Q: What surface does this nanobody cover on its target, a bacterial DUF4387 domain-containing protein?

Target: MKKVYLKDIAKVLRSKNSGPFEMTLDIIFKNKEDYEKIKGLGIINEDLISRIYNIDREKIITFVYFDAANAIKITIPRLRPQGTVGETDMHAAQQHIPLMFVEVPWE

Starting nanobody: QVQLQESGGGLVQPGSSLRLSCAASGFPFEYWSMHWVRQAPGKGPEWVSSINHDSSIINYATSVKGRFSISRDNPSKTLYLQMNSLRPEDSAVYYCAAGRGEVGPGALGRLLYRGQGTQVTVSS

Computed backbone of the complex, before any changes:
């Protein structure tokens, strides 16, 4: 298989604030077939999130493969505390960028 | 509907060989890690071997390493287990299984699909 970026597979790939110290990452696939391929590969997992966001695995608040929505939903601590210089809602909404360039074996 | 159908089991003498096959359908087989798990009467399930989606990562239980060989053919959606130098302690029902990504003994706790199994009996 060739490798492709996750951004080129996902229907939706985004981040948003879910509280003053938390953010949520959503990965939603176009259809069940694509979701099941990603689920089977297992490349999107807690160890990956720990590595690309440089956080301890124990700090991951939620990590769920949500079969009913063909989605992966992840909650982690915010990378910059709310209210610090440079932190905005826009900044939190762009925290998904490291996930965009994860390489995945894909036909 | 996910289906895994094992075949190739039988009654053989110690030292013999058997080749197990598992036909898969209803899921994108070529993206999933695949596993062989066995269960003898009165015992818990035992992980035997795992193979990742492209066969680049393969692991075996220490009890079978050097004697068993796992392989897959993605075009035909088939998983194999070549079992050589069979021993009486290899007697069990052998199950084909699929799970998320894991390619080692930890896969046993992460299995999502399993077949009905094929009986292997090695008698002296």
């Amino acid at each position: 298989m060739k490798k492709v970026y996750l951004k080129d597979i996902a229907k939706v790939l985004r981040s948003k604030n879910s509280g003053p110290f938390e953010m949520t990452l959503d990965i939603i696939f176009k259809n069940k077939e694509d979701y099941e391929k990603i689920k089977g590969l297992g490349i999107i997992n807690e160890d990956l999130i720990s590595r690309i966001y440089n956080i301890d695995r124990e700090k991951i608040i939620t990590f769920v493969y949500f079969d009913a929505a063909n989605a992966i939903k992840i909650t982690i601590p915010r990378l910059r505390p709310q209210g610090t210089v440079g932190e905005t809602d826009m900044h939190a909404a762009q925290q998904h960028i490291p996930l965009m360039f994860v390489e995945v074996p894909w036909e | 509907q996910v289906q895994l159908q094992e075949s190739g089991g039988g009654l053989v003498q110690p030292g013999s060989s058997l080749r197990l096959s598992c036909a898969a359908s209803g899921f994108p087989f070529e993206y999933w890690s695949m596993h062989w798990v066995r269960q003898a009467p009165g015992k818990g399930p035992e992980w035997v071997s795992s193979i990742n989606h492209d066969s680049s990562i393969i692991n075996y239980a220490t009890s079978v390493k050097g004697r068993f060989s796992i392989s897959r053919d993605n075009p035909s959606k088939t998983l194999y287990l070549q079992m050589n130098s069979l021993r009486p302690e290899d007697s069990a029902v052998y199950y084909c299984a699929a799970g998320r990504g894991e390619v080692g003994p930890g896969a046993l706790g992460r299995l999502l699909y399993r077949g009905q199994g094929t009986q292997v009996t090695v008698s002296s």

A: It covers a helical stretch including target E36, K37, K39, G40 and L41, plus M1 and P105 to E107 at the chain's ends. The patch mixes charged side chains, hydrophobic surface and accessible backbone. Numbering is sequential along each chain, with no antibody scheme. All structures and outcomes here are predictions, so experiments might show something different.

Q: What does the first swap, P28E, do?

A: Binder P28, in CDR1, rests against target E36 and K37. The variant is far inferior by the score, and the start remains the current lead. No reliable binding pose emerges. Glutamate may be repelled by E36, or the loop may miss proline's rigidity.

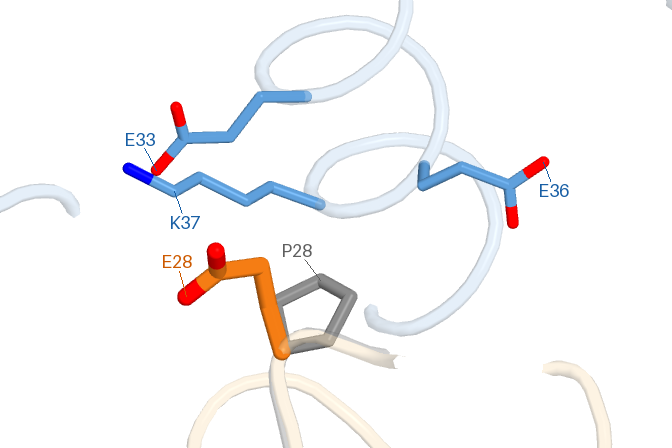
P28E is overlaid on the earlier pose, with the old side chain gray, the new one orange and target E33, E36 and K37 blue. Here and below, any dashes link polar atoms that lie close in one sampled model; the discussion ignores those that don't recur across predictions.

Q: And E30S?

A: Binder E30, also in CDR1, lies against target M1. Serine is predicted to be advantageous, and this variant becomes the current lead. S30 only grazes M1, so added contact doesn't explain the gain. Perhaps it helps to remove a charge that has no partner.

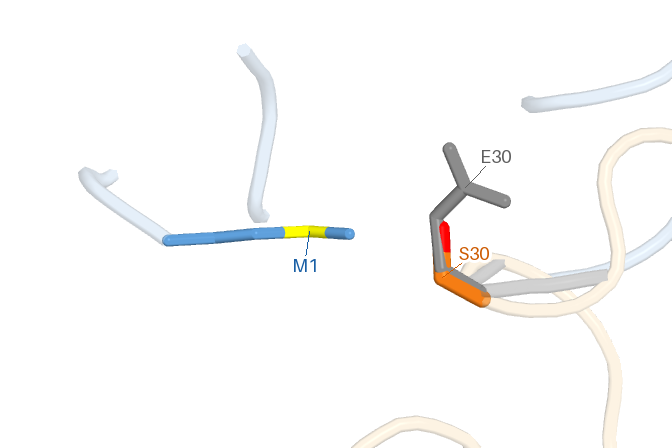
E30S is shown beside target M1.

Q: How does Y31D+R100I+L112F fare?

A: Binder Y31 nestles among target M1, K37, L41 and W106, with hydrogen bonds to the backbones of L41 and E107. In CDR3, R100 contacts target K39 and Y65, while L112 brushes K39. The combination is predicted to be severely damaging and is dropped. It has no dependable pose. Putting a small acid in Y31's largely hydrophobic site is a plausible cause, but the swaps can't be separated.

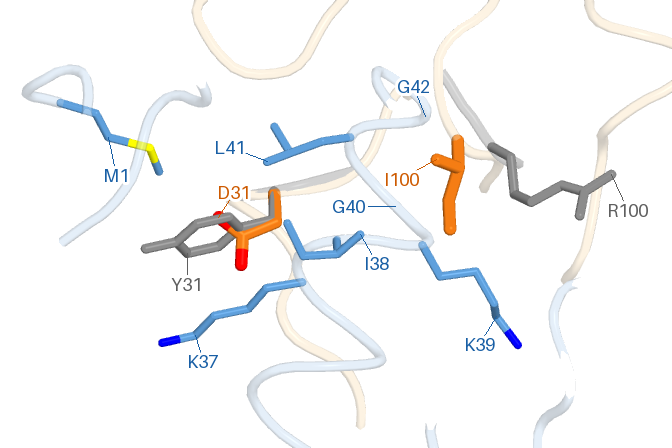
Y31D+R100I is overlaid on the earlier pose near target M1 and K37 through G42.

Q: What about L112E alone?

A: The leucine makes only glancing contact with target K39. Glutamate is superior by the score and joins S30 in the current lead. E112 lies against K39 and forms a salt bridge with it, while binder Y113 gains a hydrogen bond to target E36. Pairing opposite charges probably suits this spot better than a loosely placed hydrophobic group.

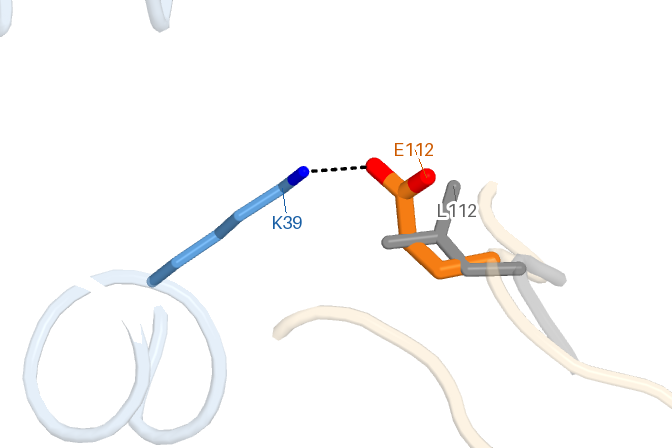
L112E is shown with target K39.

Q: What happens with Y31R+E112S+Y113L?

A: This replaces the binder's ring beside target L41 and W106, its salt bridge to K39 and its hydrogen bond to E36. By the score it is far inferior, so the current lead stands. The nanobody can't be placed with confidence. Several interactions are at risk together, and arginine may also be repelled by target K37.

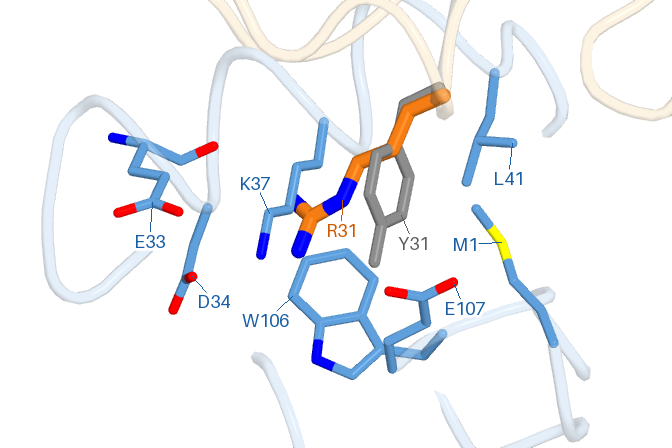
Y31R is overlaid on the earlier pose among target M1, E33, D34, K37, L41, W106 and E107.

Q: What does G101N do?

A: Binder G101, in CDR3, makes a backbone-to-backbone hydrogen bond with target G40. The swap is predicted to be damaging and isn't kept. N101 touches target G42, but the bond is gone. Having no side chain probably lets glycine bring the two backbones together.

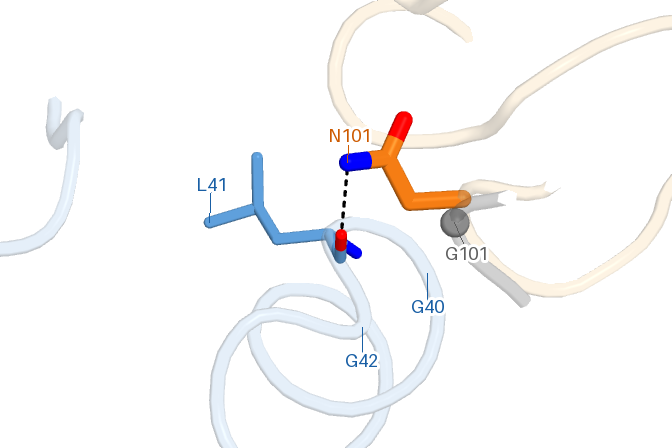
G101N is shown with target G40, L41 and G42.

Q: And the round with Y31V+R100K+Y113D?

A: Binder Y31 sits against target L41 and its neighbors, R100 leans on K39, and Y113 bonds to E36. The variant is set aside as far inferior by the score. With no trustworthy pose, the cause is uncertain. Valine may be too small to replace the ring, and aspartate would put an acid near target E36.

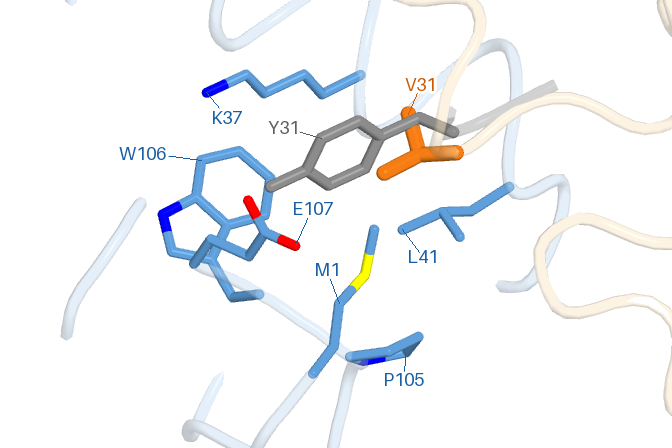
Y31V is overlaid on the earlier pose among target M1, K37, L41, P105, W106 and E107.

Q: How does E112A compare?

A: Binder E112 holds the salt bridge to target K39. Alanine is inferior by the score, so glutamate stays. A112 makes no lasting contact, which suggests that the charge pair contributes in this design.

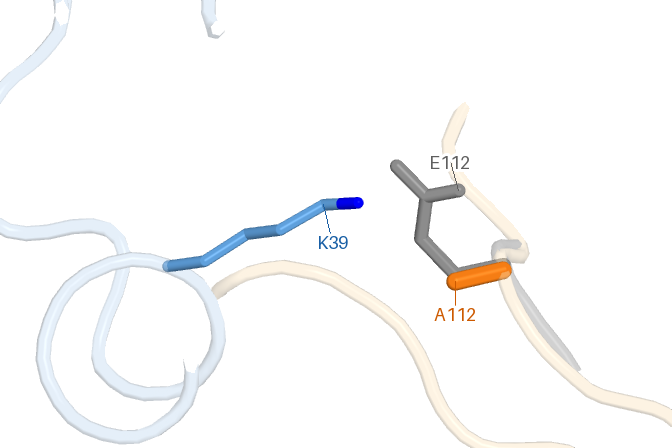
E112A is shown beside target K39.

Q: What about S30V+R100V+E112M?

A: Binder S30 skims target M1, and both R100 and E112 contact K39. Together the swaps are predicted to be highly damaging, and none is kept. No convincing pose is found. Methionine can't form the salt bridge, but E112A loses that too at less cost, so the other changes probably contribute.

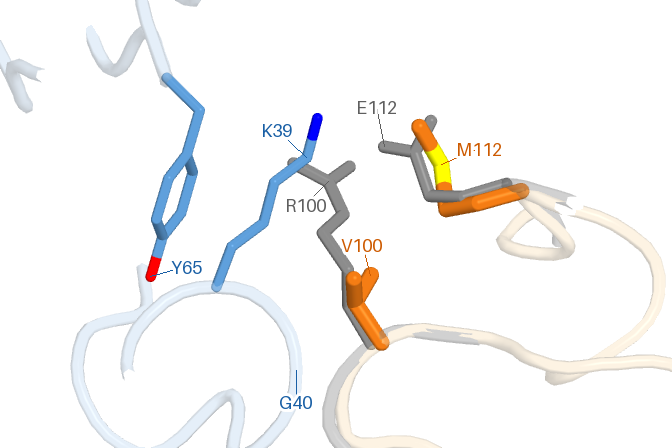
R100V+E112M is shown with target K39, G40 and Y65.

Q: What comes of P28E+Y31W+R100Y?

A: Binder P28 touches target E36 and K37, Y31 occupies the site by L41 and W106, and R100 meets K39. The result is far inferior by the score and is discarded.

The pose shifts. E28 loses steady contact, W31 keeps the backbone bond to L41 but lies against target E33 and K37, and Y100 touches K39 and Y65. Binder W32 and G101 lose their hydrogen bonds, while S33 bonds to target G40. Binder R110 leaves target R57 for a salt bridge with E46, and binder E112 approaches the like-charged target D67. The new contacts apparently don't make up for the original fit.

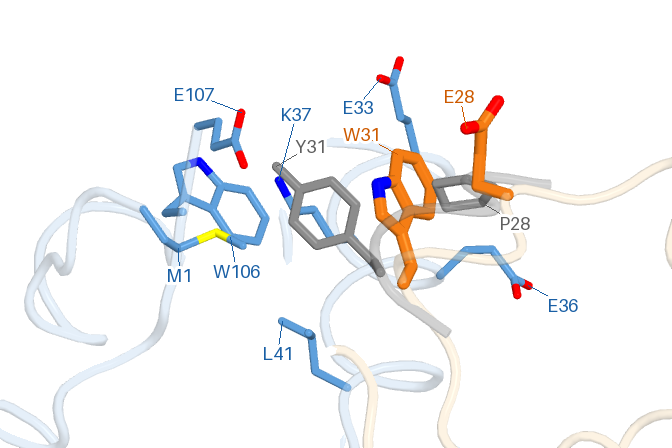
Y31W+P28E is shown with target M1, E33, E36, K37, L41, W106 and E107.

Q: And Y31F+R100N+G101E?

A: Binder Y31 bonds to the backbone of target E107, R100 contacts K39, and G101 bonds to G40. This set is predicted to be very damaging, leaving the current lead unchanged. F31 keeps the ring contacts and the L41 backbone bond but, lacking a hydroxyl, loses the E107 bond. N100 bonds to K39's backbone and touches G40, E101 has no stable contact, and binder E112 nears target D67. The lost bonds and the repulsion between acids could all contribute.

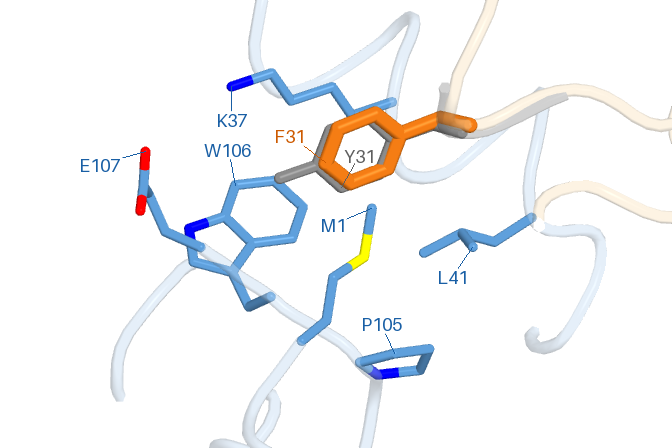
Y31F is shown among target M1, K37, L41, P105, W106 and E107.

Q: What does E112H do?

A: It replaces the glutamate paired with target K39. Histidine comes out inferior by the score and isn't adopted. It still lies against K39 and hydrogen-bonds to it, but a mostly neutral ring probably attracts lysine less than a carboxylate does.

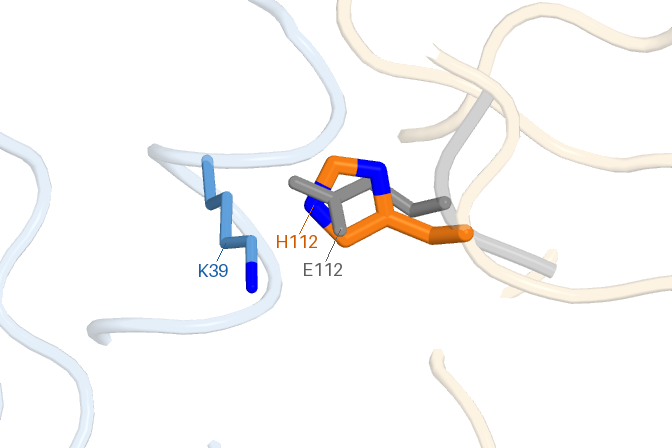
E112H is shown with target K39.

Q: How about S56D?

A: Binder S56, in CDR2, has no regular contact with the target. The swap is predicted to be tolerated, with essentially no change, and the current lead keeps serine. D56 makes no steady contact either, which likely explains the indifference.

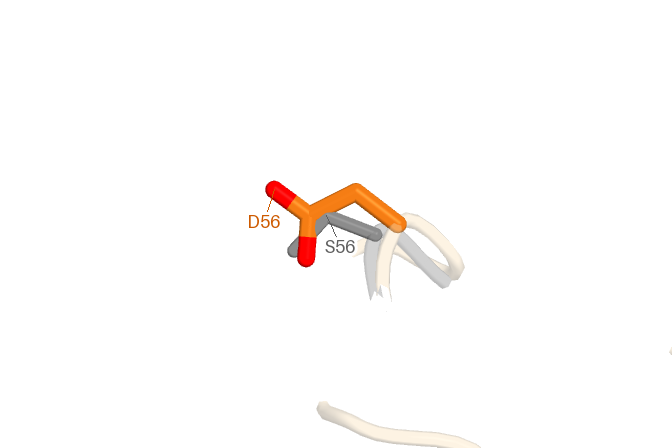
S56D is shown with no target residue close enough to draw.

Q: What happens with P28G+Y31H+G99L?

A: Binder P28 and Y31 both lean on target K37 and nearby residues, while G99, in CDR3, grazes G40. Far inferior by the score, the variant is dropped. Its placement is uncertain. A looser CDR1, a smaller and more polar ring, or crowding near G40 could each be responsible.

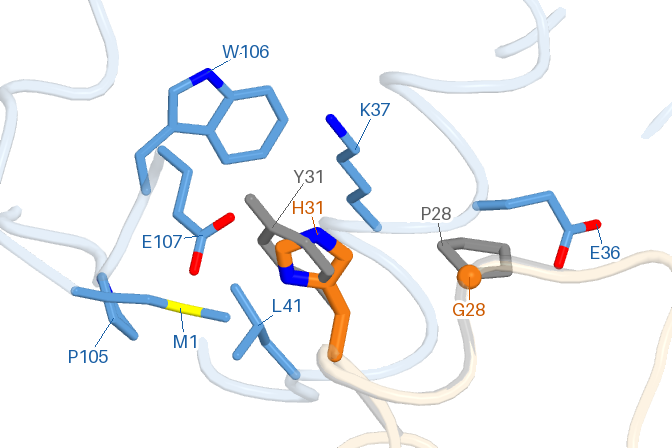
Y31H+P28G is overlaid on the earlier pose near target M1, E36, K37, L41, P105, W106 and E107.

Q: And R100P+G106S+E112A?

A: Binder R100 rests on target K39, E112 forms the salt bridge with it, and G106, also in CDR3, has no steady contact. The combination is predicted to be advantageous and becomes the current lead. P100 lightly touches K39 and G40, neither S106 nor A112 holds a contact, and binder R110 is no longer close to the like-charged target R57. Since E112A alone is damaging in the predictions, something apparently offsets it. Proline may steady the loop beside G101, and reduced repulsion may help, but the contacts don't settle it.

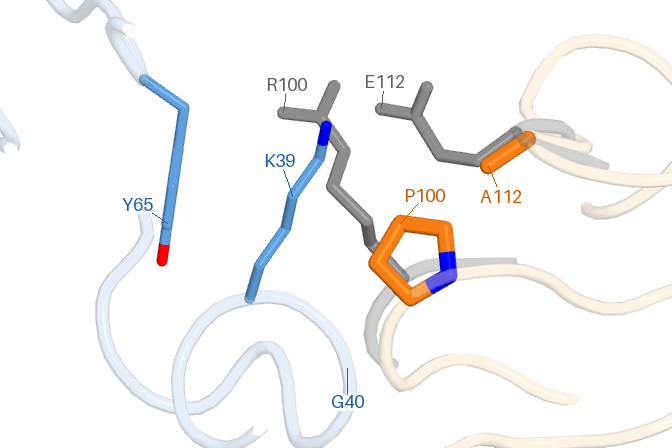
R100P+E112A is shown with target K39, G40 and Y65.

Q: How does S30N+P100Y+G101A fare?

A: Binder S30 brushes target M1, P100 skims K39 and G40, and G101 bonds to G40. The swaps are predicted to be strongly damaging and aren't carried forward. N30 still only grazes M1, and Y100 lies on K39 while binder W32 loses that contact. A101 touches target G42 and loses the G40 bond. That echoes G101N, suggesting that a side chain here is part of the problem.

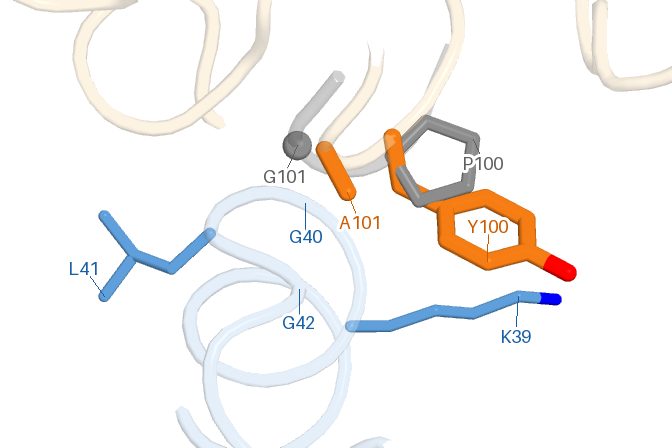
G101A+P100Y is shown with target K39, G40, L41 and G42.

Q: What about going back with S106G?

A: Binder S106 has no persistent target contact. The two versions are about level by the score, so serine stays. Glycine makes no steady contact either. This points to R100P as the likely source of the earlier gain, at least alongside A112.

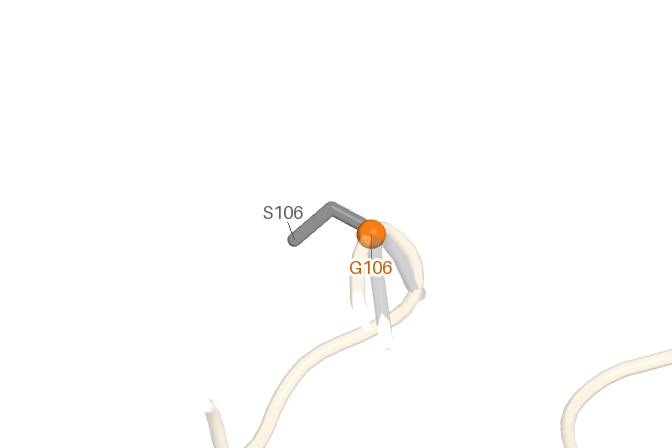
S106G is shown with no target residue near enough to draw.

Q: And P28L+H53F+L108I?

A: Binder P28 rests against target E36 and K37, H53 in CDR2 touches L41, and L108 in CDR3 has no steady contact. This round's variant is far inferior by the score, and the current lead holds. No reliable pose is obtained. As with P28E, losing proline may unsettle CDR1, though the other swaps could matter too.

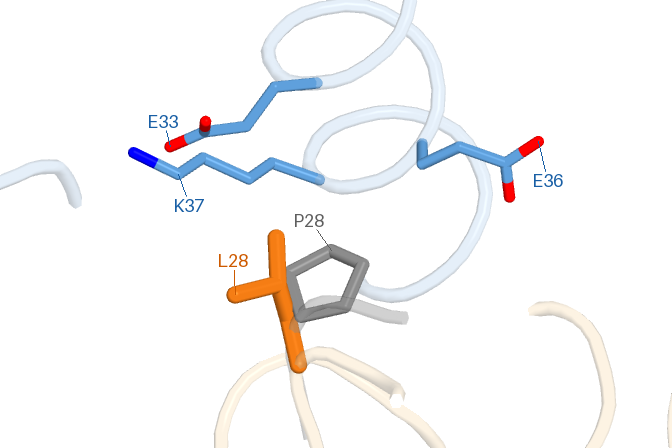
P28L is overlaid on the earlier pose beside target E33, E36 and K37.

Q: Which design is best overall?

A: The one carrying E30S+R100P+G106S+L112A relative to the start. It is far superior to the start by the score, and its interface is predicted with confidence.

Its sequence is: QVQLQESGGGLVQPGSSLRLSCAASGFPFSYWSMHWVRQAPGKGPEWVSSINHDSSIINYATSVKGRFSISRDNPSKTLYLQMNSLRPEDSAVYYCAAGPGEVGPSALGRLAYRGQGTQVTVSS

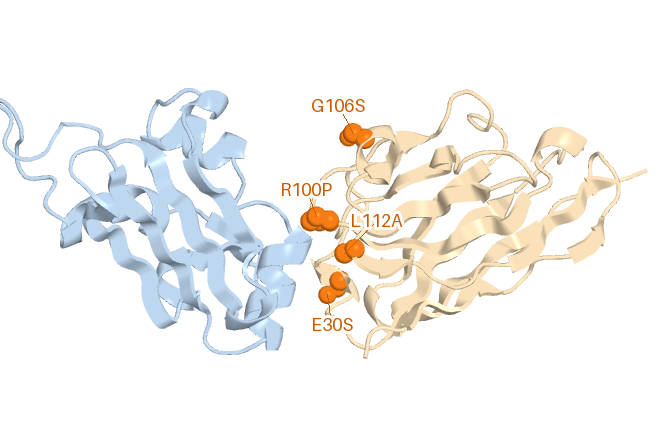
The whole complex shows the target in pale blue and the binder in pale orange, with side chains that differ from the start as orange spheres.

Q: What does this target want from a binder?

A: The predictions favor a close fit to target E36 through L41, much of it through backbone hydrogen bonds. In CDR1, that means proline at 28 against E36 and K37, and tyrosine at 31, with its ring among M1, K37, L41 and W106 and its hydroxyl reaching the E107 backbone. Every variant replacing Y31 fares much worse, though always with other swaps present. In CDR3, glycine at 101 preserves the bond to target G40.

Binder W32 and Y113 add hydrogen bonds to target E36, W32 also covers K39 and G40, and H53 contacts L41, though no swap isolates any of them. The predictions also favor serine over glutamate at binder position 30, and probably proline at 100. With arginine at 100, glutamate is the best residue tried at 112; its pairing with P100 is untested. The swaps at binder positions 56 and 106 matter little. The predictions argue against an acid at 28, a side chain at 101, and combinations that disturb Y31.